# Reshaping a nanobody against a Stentor ubiquitin-like protein

The target is a UBL3-like ubiquitin domain-containing protein from the ciliate Stentor coeruleus. The site spans a helical patch, a neighbouring strand and the C-terminal tail, and the binder is a 126-residue nanobody. Every structure and binding effect here is computed, not measured.

Target sequence: MISLNFIFPNTDQRIVKKYKSTDKIYQIKESLLSNLPSNINKNTIDYMRFFSMGKELSDSKTLSAYPLPDPSHPMPIHVHLLYLQTARVTPMCCDLCYIL

Starting nanobody: QVQLVESGGGLVQAGGSLRLSCAVSGRTDLIKNVGWFRQAPGKEREFVATINWNRGSTLYADSVKGRFTISRDTAKNMVFLQMNSLKIEDTALYYCAVRLLGVGRYPDRPDDYQYWGQGTQVTVSS

Co-folded model of the target and the binder:
């Protein structure tokens, strides 16, 4: 079991949870969506990006694909939230594909 | 966790119609998109259509625009694919799939969908 410390840029709320080294990053995101800081509504989130040591974690990879900096402390995960835009009907190009 | 069960596949003549259903259960509060993908023998899994669960906005592959319609019923946790003017090249195993809130980047990529049904066969005969 590996402890993760989820760090959000706009709040001091700490969320620390344990995960298996075999858990995929999307499964960890799914878990975090049930335990967001109180000021964040999961239904407003378009997608969530995880960063560790300046590197973005890939949804399809397991947690074991990434180095654990210090096993005596929870691994810091910086969480970047991208929020839904209100007025998208049909994507026209690759930049617009992210909204749907 | 999300579970998906497809139904409604079968044999149909070219020019005919068929309606596929996808029953969605489990953590439906975490769904962003429900999509349909298809895989013909010897080919890679291909995007067909997707619907945003909460907003109802849709995206279609060019090959099916104007012939196929995706819809959802959030009260019954169902997604539908109405397939009209079917062609022999529409023959494939059809899958529904779920893309989670906050996960993945591209609504038309199979790799960005995390939960998949078992598939339902659609066969279009001449």
């Amino acid at each position: 079991m590996i402890s993760l410390n989820f760090i959000f840029p706009n709040t001091d709320q700490r969320i620390v949870k344990k995960y298996k080294s075999t858990d995929k990053i999307y499964q960890i995101k799914e878990s975090l969506l049930s335990n967001l800081p109180s000021n964040i509504n999961k239904n407003t989130i378009d997608y969530m990006r995880f960063f560790s040591m300046g590197k973005e974690l890939s949804d399809s990879k397991t947690l074991s694909a990434y180095p654990l900096p210090d096993p005596s402390h929870p691994m810091p995960i910086h969480v970047h939230l991208l929020y839904l835009q209100t007025a998208r009907v049909t994507p026209m190009c690759c930049d617009l594909c992210y909204i749907l | 966790q999300v579970q998906l069960v497809e139904s409604g596949g079968g044999l149909v003549q070219a020019g005919g119609s068929l309606r596929l259903s996808c029953a969605v259960s489990g953590r439906t509060d975490l769904i962003k998109n429900v999509g349909w993908f298809r895989q013909a023998p010897g080919k890679e899994r291909e995007f067909v259509a997707t619907i945003n669960w909460n907003r109802g906005s849709t995206l279609y592959a060019d090959s099916v625009k104007g012939r196929f319609t995706i819809s959802r019923d959030t009260a019954k946790n169902m997604v539908f694919l109405q397939m009209n003017s079917l062609k022999i090249e529409d023959t494939a195993l059809y899958y529904c799939a779920v893309r989670l809130l906050g996960v993945g980047r591209y609504p038309d990529r199979p790799d960005d969908y995390q939960y998949w049904g078992q598939g339902t066969q659609v066969t279009v005969s001449s």

Numbering runs sequentially along each chain rather than following an antibody scheme. Each candidate is made from, and compared with, the best design so far: the incumbent.

## N33F, N52Y and R99A

Q: The binder's Asn33 (CDR1), Asn52 (CDR2) and Arg99 (CDR3) each graze the target's Leu100. Is this candidate predicted to bind less or more avidly than the starting design?

A: Much less avidly. No reliable binding mode emerges, and the blame cannot be divided among the swaps.

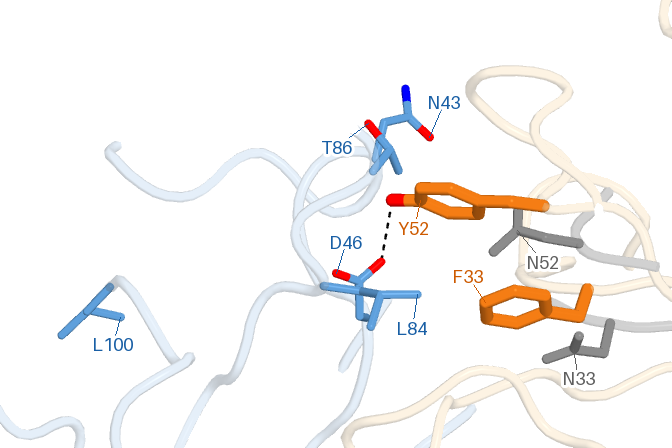
N52Y and N33F near the target's Asn43, Asp46 and Leu100, with old side chains gray, new ones orange and target residues blue. In every panel, a dashed line is a polar contact in that particular model; only those that persist from model to model count as bonds in the text.

## G102A

Q: Gly102 in CDR3 forms a backbone-to-backbone hydrogen bond with the target's Met48. How would you summarise the predicted effect of alanine here?

A: Enhanced binding, making this the incumbent. Ala102 keeps the bond and nestles against the target's Leu33, Ile45 and Met48. Its methyl group probably fills a small hydrophobic hollow, outweighing the neighbouring residues' lost contacts with the target's Asp59.

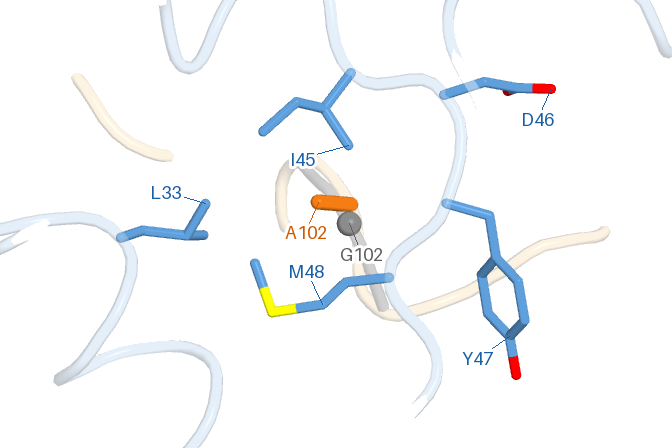
G102A with the target's Leu33, Ile45 and Met48.

## L30H, R55Y and D112S

Q: Leu30 in CDR1 rests against the target's Glu30, Leu33 and Lys42. Arg55 in CDR2 skims the target's Leu84 and Tyr98, while Asp112 in CDR3 has no lasting contact. What do these swaps do to predicted binding?

A: It becomes stronger, and all three carry forward. His30 meets the target's Leu33, Ser34 and Lys42, hydrogen bonding to the lysine. Tyr55 leans on the target's Tyr98, and Ser112 stays clear. Histidine may suit this partly polar patch, though no swap is tested alone.

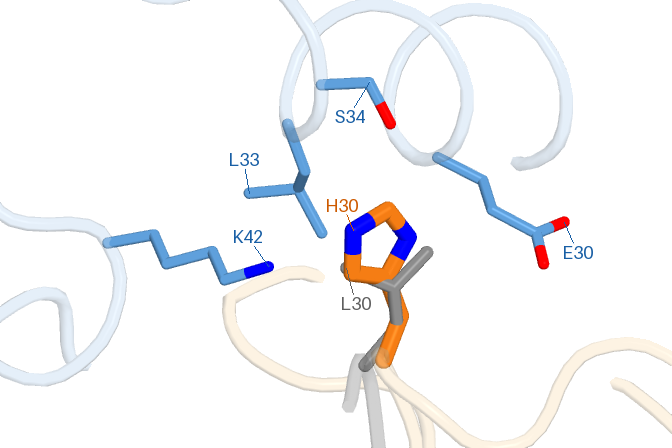
L30H among the target's Glu30, Leu33, Ser34 and Lys42.

## D29G, N52W and R105Y

Q: The binder's Asp29 brushes the target's Lys42, and its Asn52 brushes the tail. Arg105 in CDR3 makes a salt bridge to the target's Asp46, and lies against and hydrogen bonds to Tyr47. True or false: these swaps change predicted binding very little.

A: False; it deteriorates sharply, with no convincing docked structure. Losing the salt bridge is one plausible cause among three simultaneous changes.

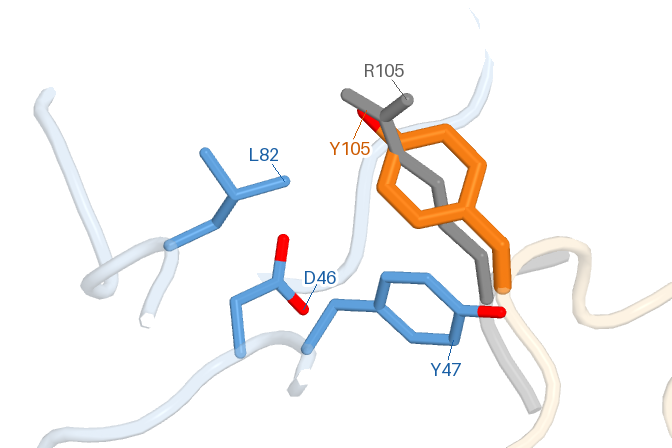
R105Y near the target's Asp46, Tyr47 and Leu82.

## H30L, N52Y and Y55R

Q: The binder's His30 hydrogen bonds to the target's Lys42, Asn52 grazes the tail, and Tyr55 touches the target's Tyr98. With two reversions and a tyrosine at 52, is predicted binding less or more avid?

A: Far less avid. The nanobody shifts, bringing Tyr52 to the target's Asp95 and Arg55 to its Val89. Leu30 cannot make histidine's hydrogen bond, and the binder's Arg99 and Pro107 release the target's Leu100. The altered grip on the tail may contribute.

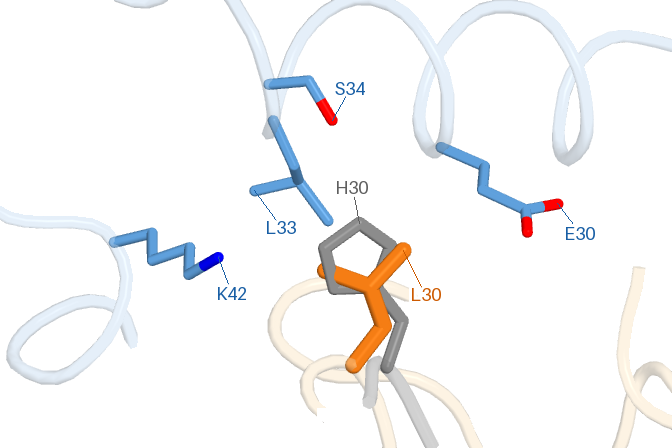
H30L beside the target's Glu30, Leu33, Ser34 and Lys42.

## N52V, V103I and G104H

Q: The binder's Asn52 skims the tail. In CDR3, Val103 sits against the target's Tyr26 and Lys29, and Gly104 just reaches its Asp46. What is the predicted effect, in brief?

A: Greatly reduced binding, without a dependable pose. Enlarging adjacent CDR3 residues may crowd the interface, although N52V could also matter.

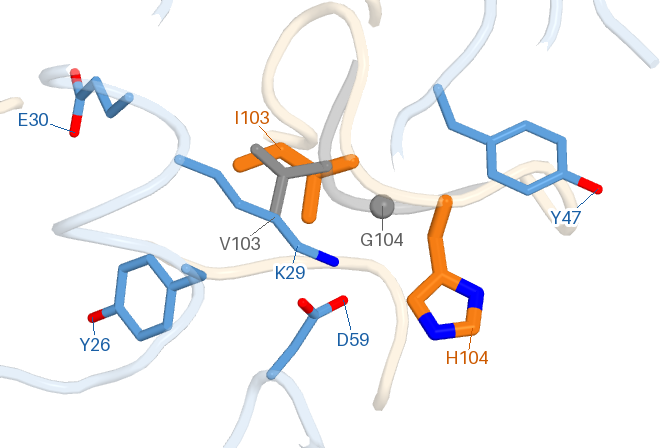
V103I and G104H near the target's Tyr26, Lys29, Tyr47 and Asp59.

## D29Y, S57N and P107I

Q: The binder's Asp29 lightly touches the target's Lys42, Ser57 in CDR2 grazes its Ile99 and Leu100, and Pro107 in CDR3 presses on that leucine. What happens to predicted binding?

A: It becomes much weaker, and the complex cannot be modelled with confidence. Proline may help hold CDR3 in shape, but its role is not isolated.

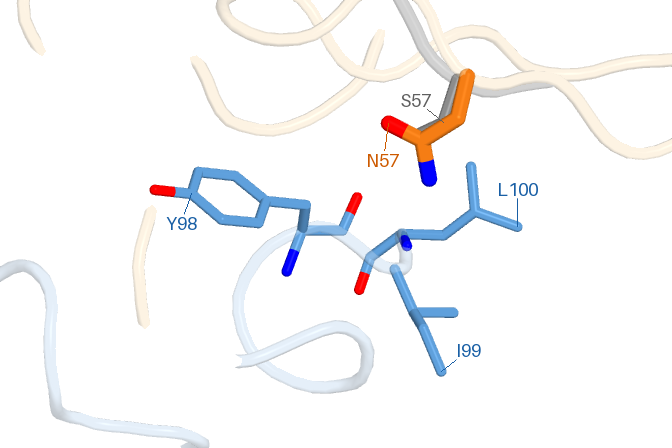
S57N, laid onto the earlier design's pose, near the target's Tyr98, Ile99 and Leu100.

## H30L, S57T and A102G

Q: The binder's His30 hydrogen bonds to the target's Lys42, Ser57 brushes the tail, and Ala102 touches the target's Ile45 while bonding to Met48. True or false: these swaps leave predicted binding nearly unchanged.

A: False; it falls steeply. Thr57 reaches the target's Ile99 and Gly102 adds a backbone bond to its Asp46, but histidine's hydrogen bond and alanine's hydrophobic contact vanish. The new contacts apparently cannot compensate.

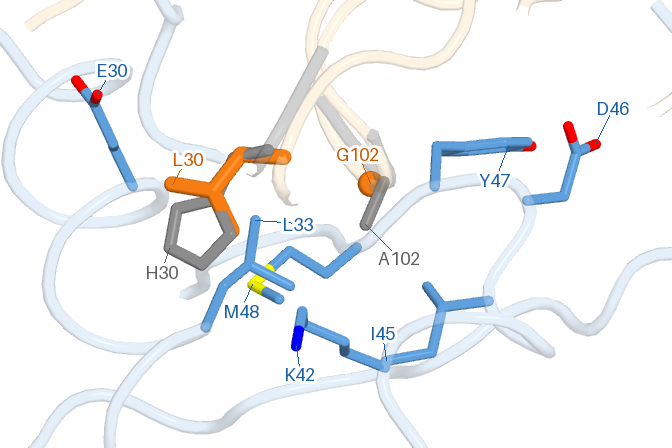
A102G and H30L with the target's Leu33, Lys42, Ile45 and Met48.

## R27N

Q: Arg27 in CDR1 hydrogen bonds to the target's Ser34. Is asparagine predicted to bind less or more avidly?

A: More avidly, and it joins the incumbent. Asn27 only grazes the target's Glu30, but the binder's His30 now bonds to Ser34, while Tyr55 leaves the target's Tyr98. The shorter side chain may let histidine take over, so the benefit looks indirect.

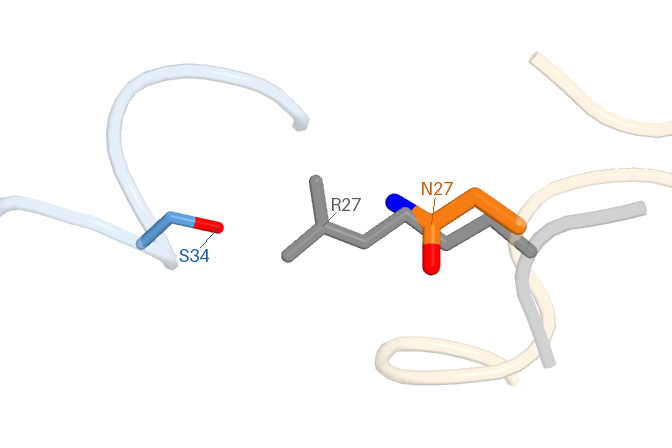
R27N near the target's Ser34.

## N52K

Q: In the incumbent, the binder's Asn52 now rests on the target's Ile99 and hydrogen bonds to its backbone. How would you sum up lysine's predicted effect?

A: Reduced binding. Lys52 touches the target's Leu100 instead, the hydrogen bond disappears, and the binder's Ser57 no longer rests on Ile99. Asparagine's short amide probably fits this backbone better than a long, charged chain.

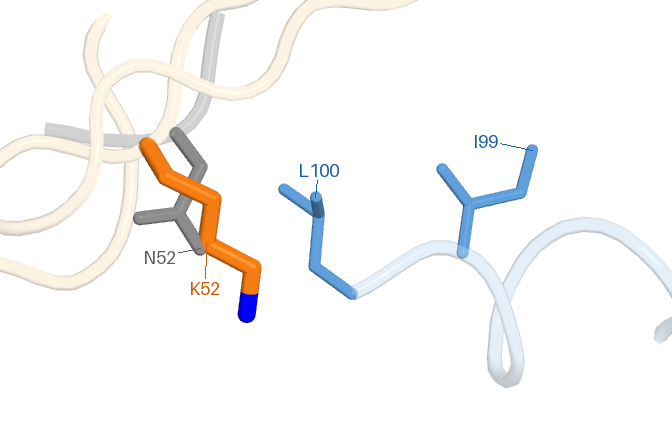
N52K beside the target's Ile99 and Leu100.

## R105H

Q: The binder's Arg105 pairs with the target's Asp46 and both touches and hydrogen bonds to Tyr47. What does histidine do to predicted binding?

A: It becomes far weaker. His105 still lies against the tyrosine but loses the salt bridge and hydrogen bond. Shorter and mostly uncharged, histidine probably lacks the reach and charge this site rewards.

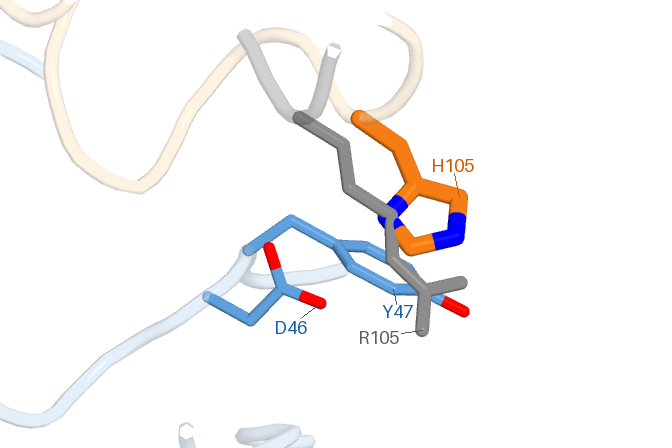
R105H with the target's Asp46 and Tyr47.

## G104L

Q: The binder's Gly104 makes only glancing contact with the target's Asp46. True or false: leucine makes little difference to predicted binding.

A: False; it deteriorates badly, leaving no trustworthy pose. Glycine may supply a tight fit or a backbone turn that larger residues cannot, which would also fit the earlier candidate containing G104H.

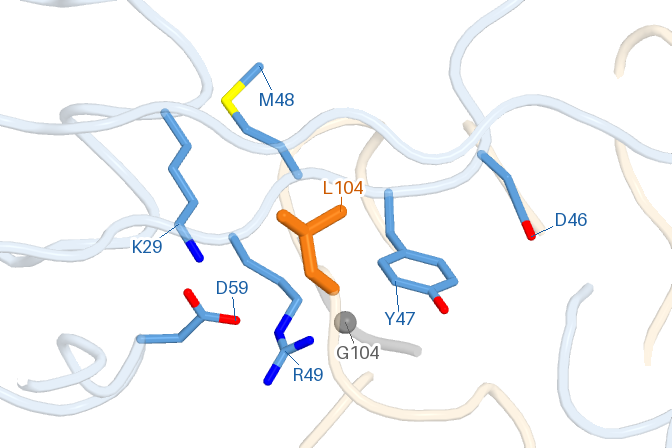
G104L near the target's Lys29, Asp46, Met48 and Asp59.

## N33E, R99S and L100R

Q: The binder's Asn33 grazes the target's Leu100, and Arg99 hydrogen bonds to that residue's backbone. The binder's own Leu100, in CDR3, lies against the target's Glu30. Is predicted binding less or more avid?

A: Far less avid, with no credible docked arrangement. An arginine near a glutamate sounds attractive, but these swaps together redistribute charge and remove a hydrogen-bonding side chain. Their separate effects are unknown.

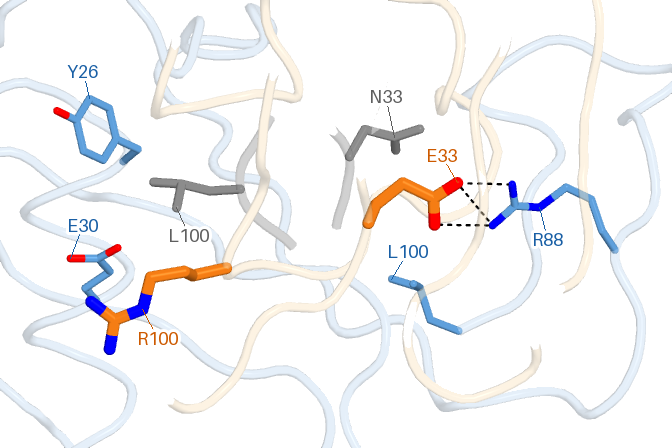
L100R and N33E near the target's Tyr26, Glu30 and Leu100.

## N52F

Q: The binder's Asn52 touches the target's Ile99 and bonds to its backbone. In short, what is phenylalanine predicted to do?

A: Reduce binding. Phe52 finds no lasting partner, and the binder's Ser57 again stops resting on Ile99. As with lysine, the likely cost is losing a compact hydrogen-bonding group.

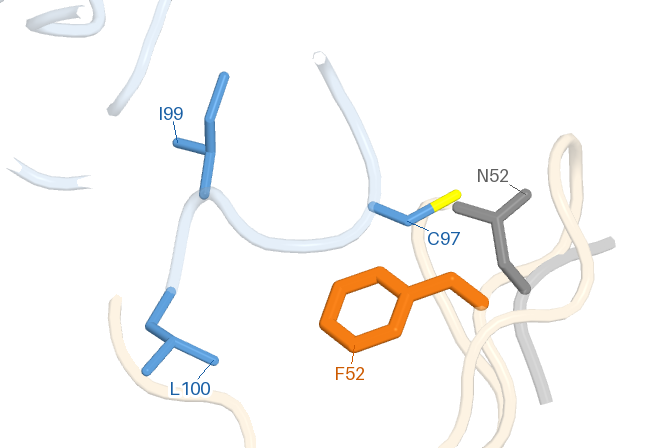
N52F near the target's Cys97, Ile99 and Leu100.

## K32A, Y55L and S57Y

Q: Lys32 in CDR1 touches the target's Leu100 and hydrogen bonds to its backbone. The binder's Tyr55 and Ser57 rest on the target's Ile99, with serine also bonding to the backbone. What follows for predicted binding?

A: It weakens greatly. Ala32 loses contact, while Leu55 and Tyr57 merely skim the tail. Removing these backbone bonds together probably loosens the tail.

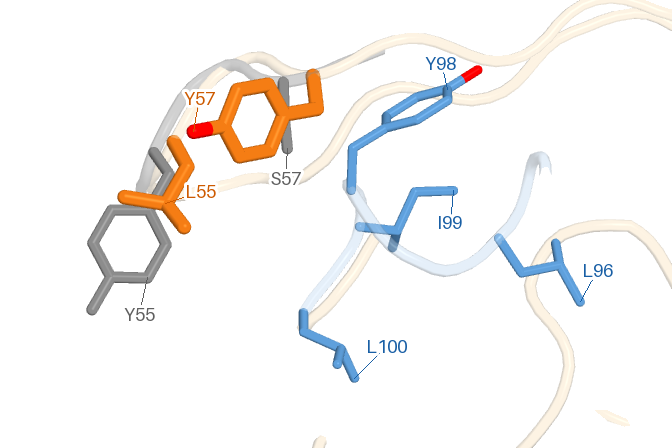
S57Y and Y55L with the target's Tyr98, Ile99 and Leu100.

## T58G

Q: Thr58 in CDR2 brushes the target's Leu100. True or false: glycine changes predicted binding very little.

A: True, and the incumbent stays. Gly58 makes the same faint contact, suggesting that threonine's side chain contributes little.

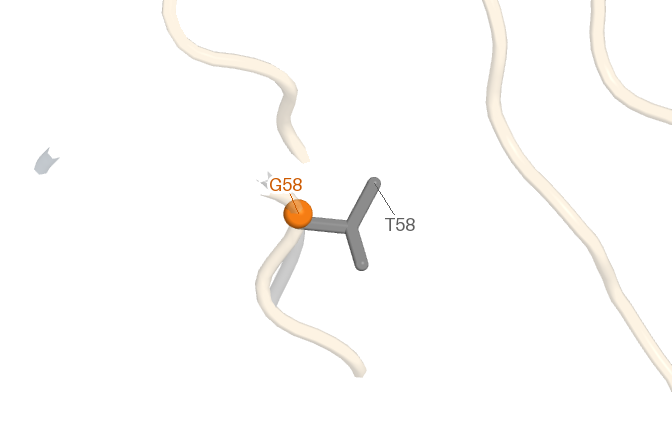
T58G, with no target residue close enough to be drawn.

## K32I

Q: The binder's Lys32 lies against the target's Leu100 and bonds to its backbone. Is isoleucine predicted to bind less or more avidly?

A: Much less avidly. Ile32 loses touch with the target, as alanine did, and the binder's Ser57 slips off Ile99. Lysine's long, positive side chain probably suits the target's negatively charged chain end.

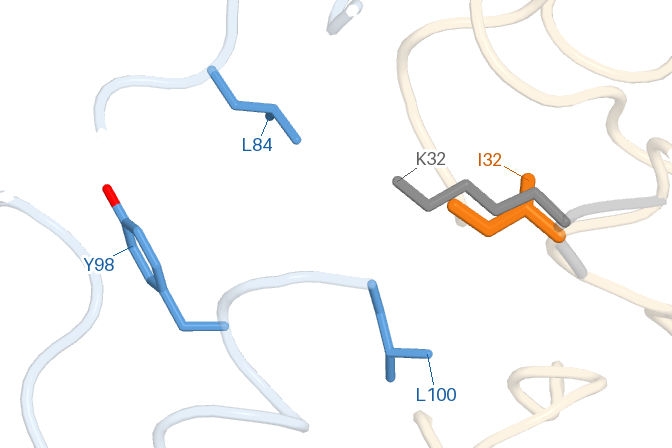
K32I near the target's Leu84, Tyr98 and Leu100.

## L101F

Q: Leu101 in CDR3 rests against the target's Lys42. How would you summarise phenylalanine's predicted effect?

A: Enhanced binding, so the swap is kept. Phe101 covers the target's Lys42 and Asn43, and the binder's Arg105 settles against Asp46. The broad ring probably buries more of this surface than leucine can.

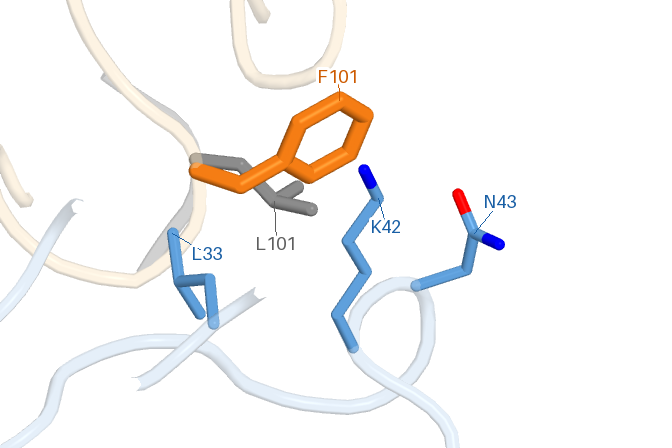
L101F with the target's Leu33, Lys42 and Asn43.

## What this target wants

The best design carries R27N, L30H, R55Y, L101F, G102A and D112S. It has a confidently modelled interface and is predicted to bind far better than the start.

Final nanobody: QVQLVESGGGLVQAGGSLRLSCAVSGNTDHIKNVGWFRQAPGKEREFVATINWNYGSTLYADSVKGRFTISRDTAKNMVFLQMNSLKIEDTALYYCAVRLFAVGRYPDRPDSYQYWGQGTQVTVSS

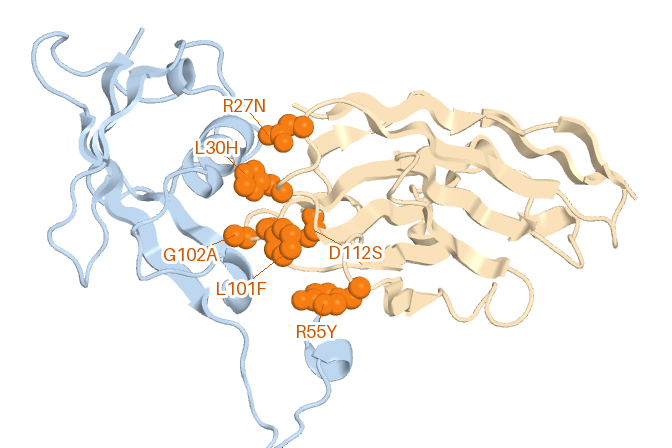
The final complex, target pale blue and binder pale orange, with side chains that differ from the start as orange spheres.

In CDR3, the predictions favor an aromatic ring at 101 over the target's Lys42 and Asn43, alanine at 102 against its Ile45 and Met48, glycine at 104, and arginine at 105 for its Asp46. The binder's Leu100, Val103, Gln114 and Tyr115 cover the helix around the target's Tyr26, Lys29 and Glu30, though none was swapped alone.

In CDR1, they favor asparagine over arginine at 27 and, on evidence from combined swaps, histidine at 30 to hydrogen bond with the target's Ser34 and Lys42.

At the tail, they favor small polar residues, the binder's Asn52 and Ser57, bonding to the backbone of the target's Ile99, with Leu59 and Pro107 against its Leu100. Lysine is also preferred at binder position 32, although it is not among the final model's main contacts.

The predictions argue against bulk at 104, losing the charge at 105, and trading the polar residues at 32 or 52 for hydrophobic ones.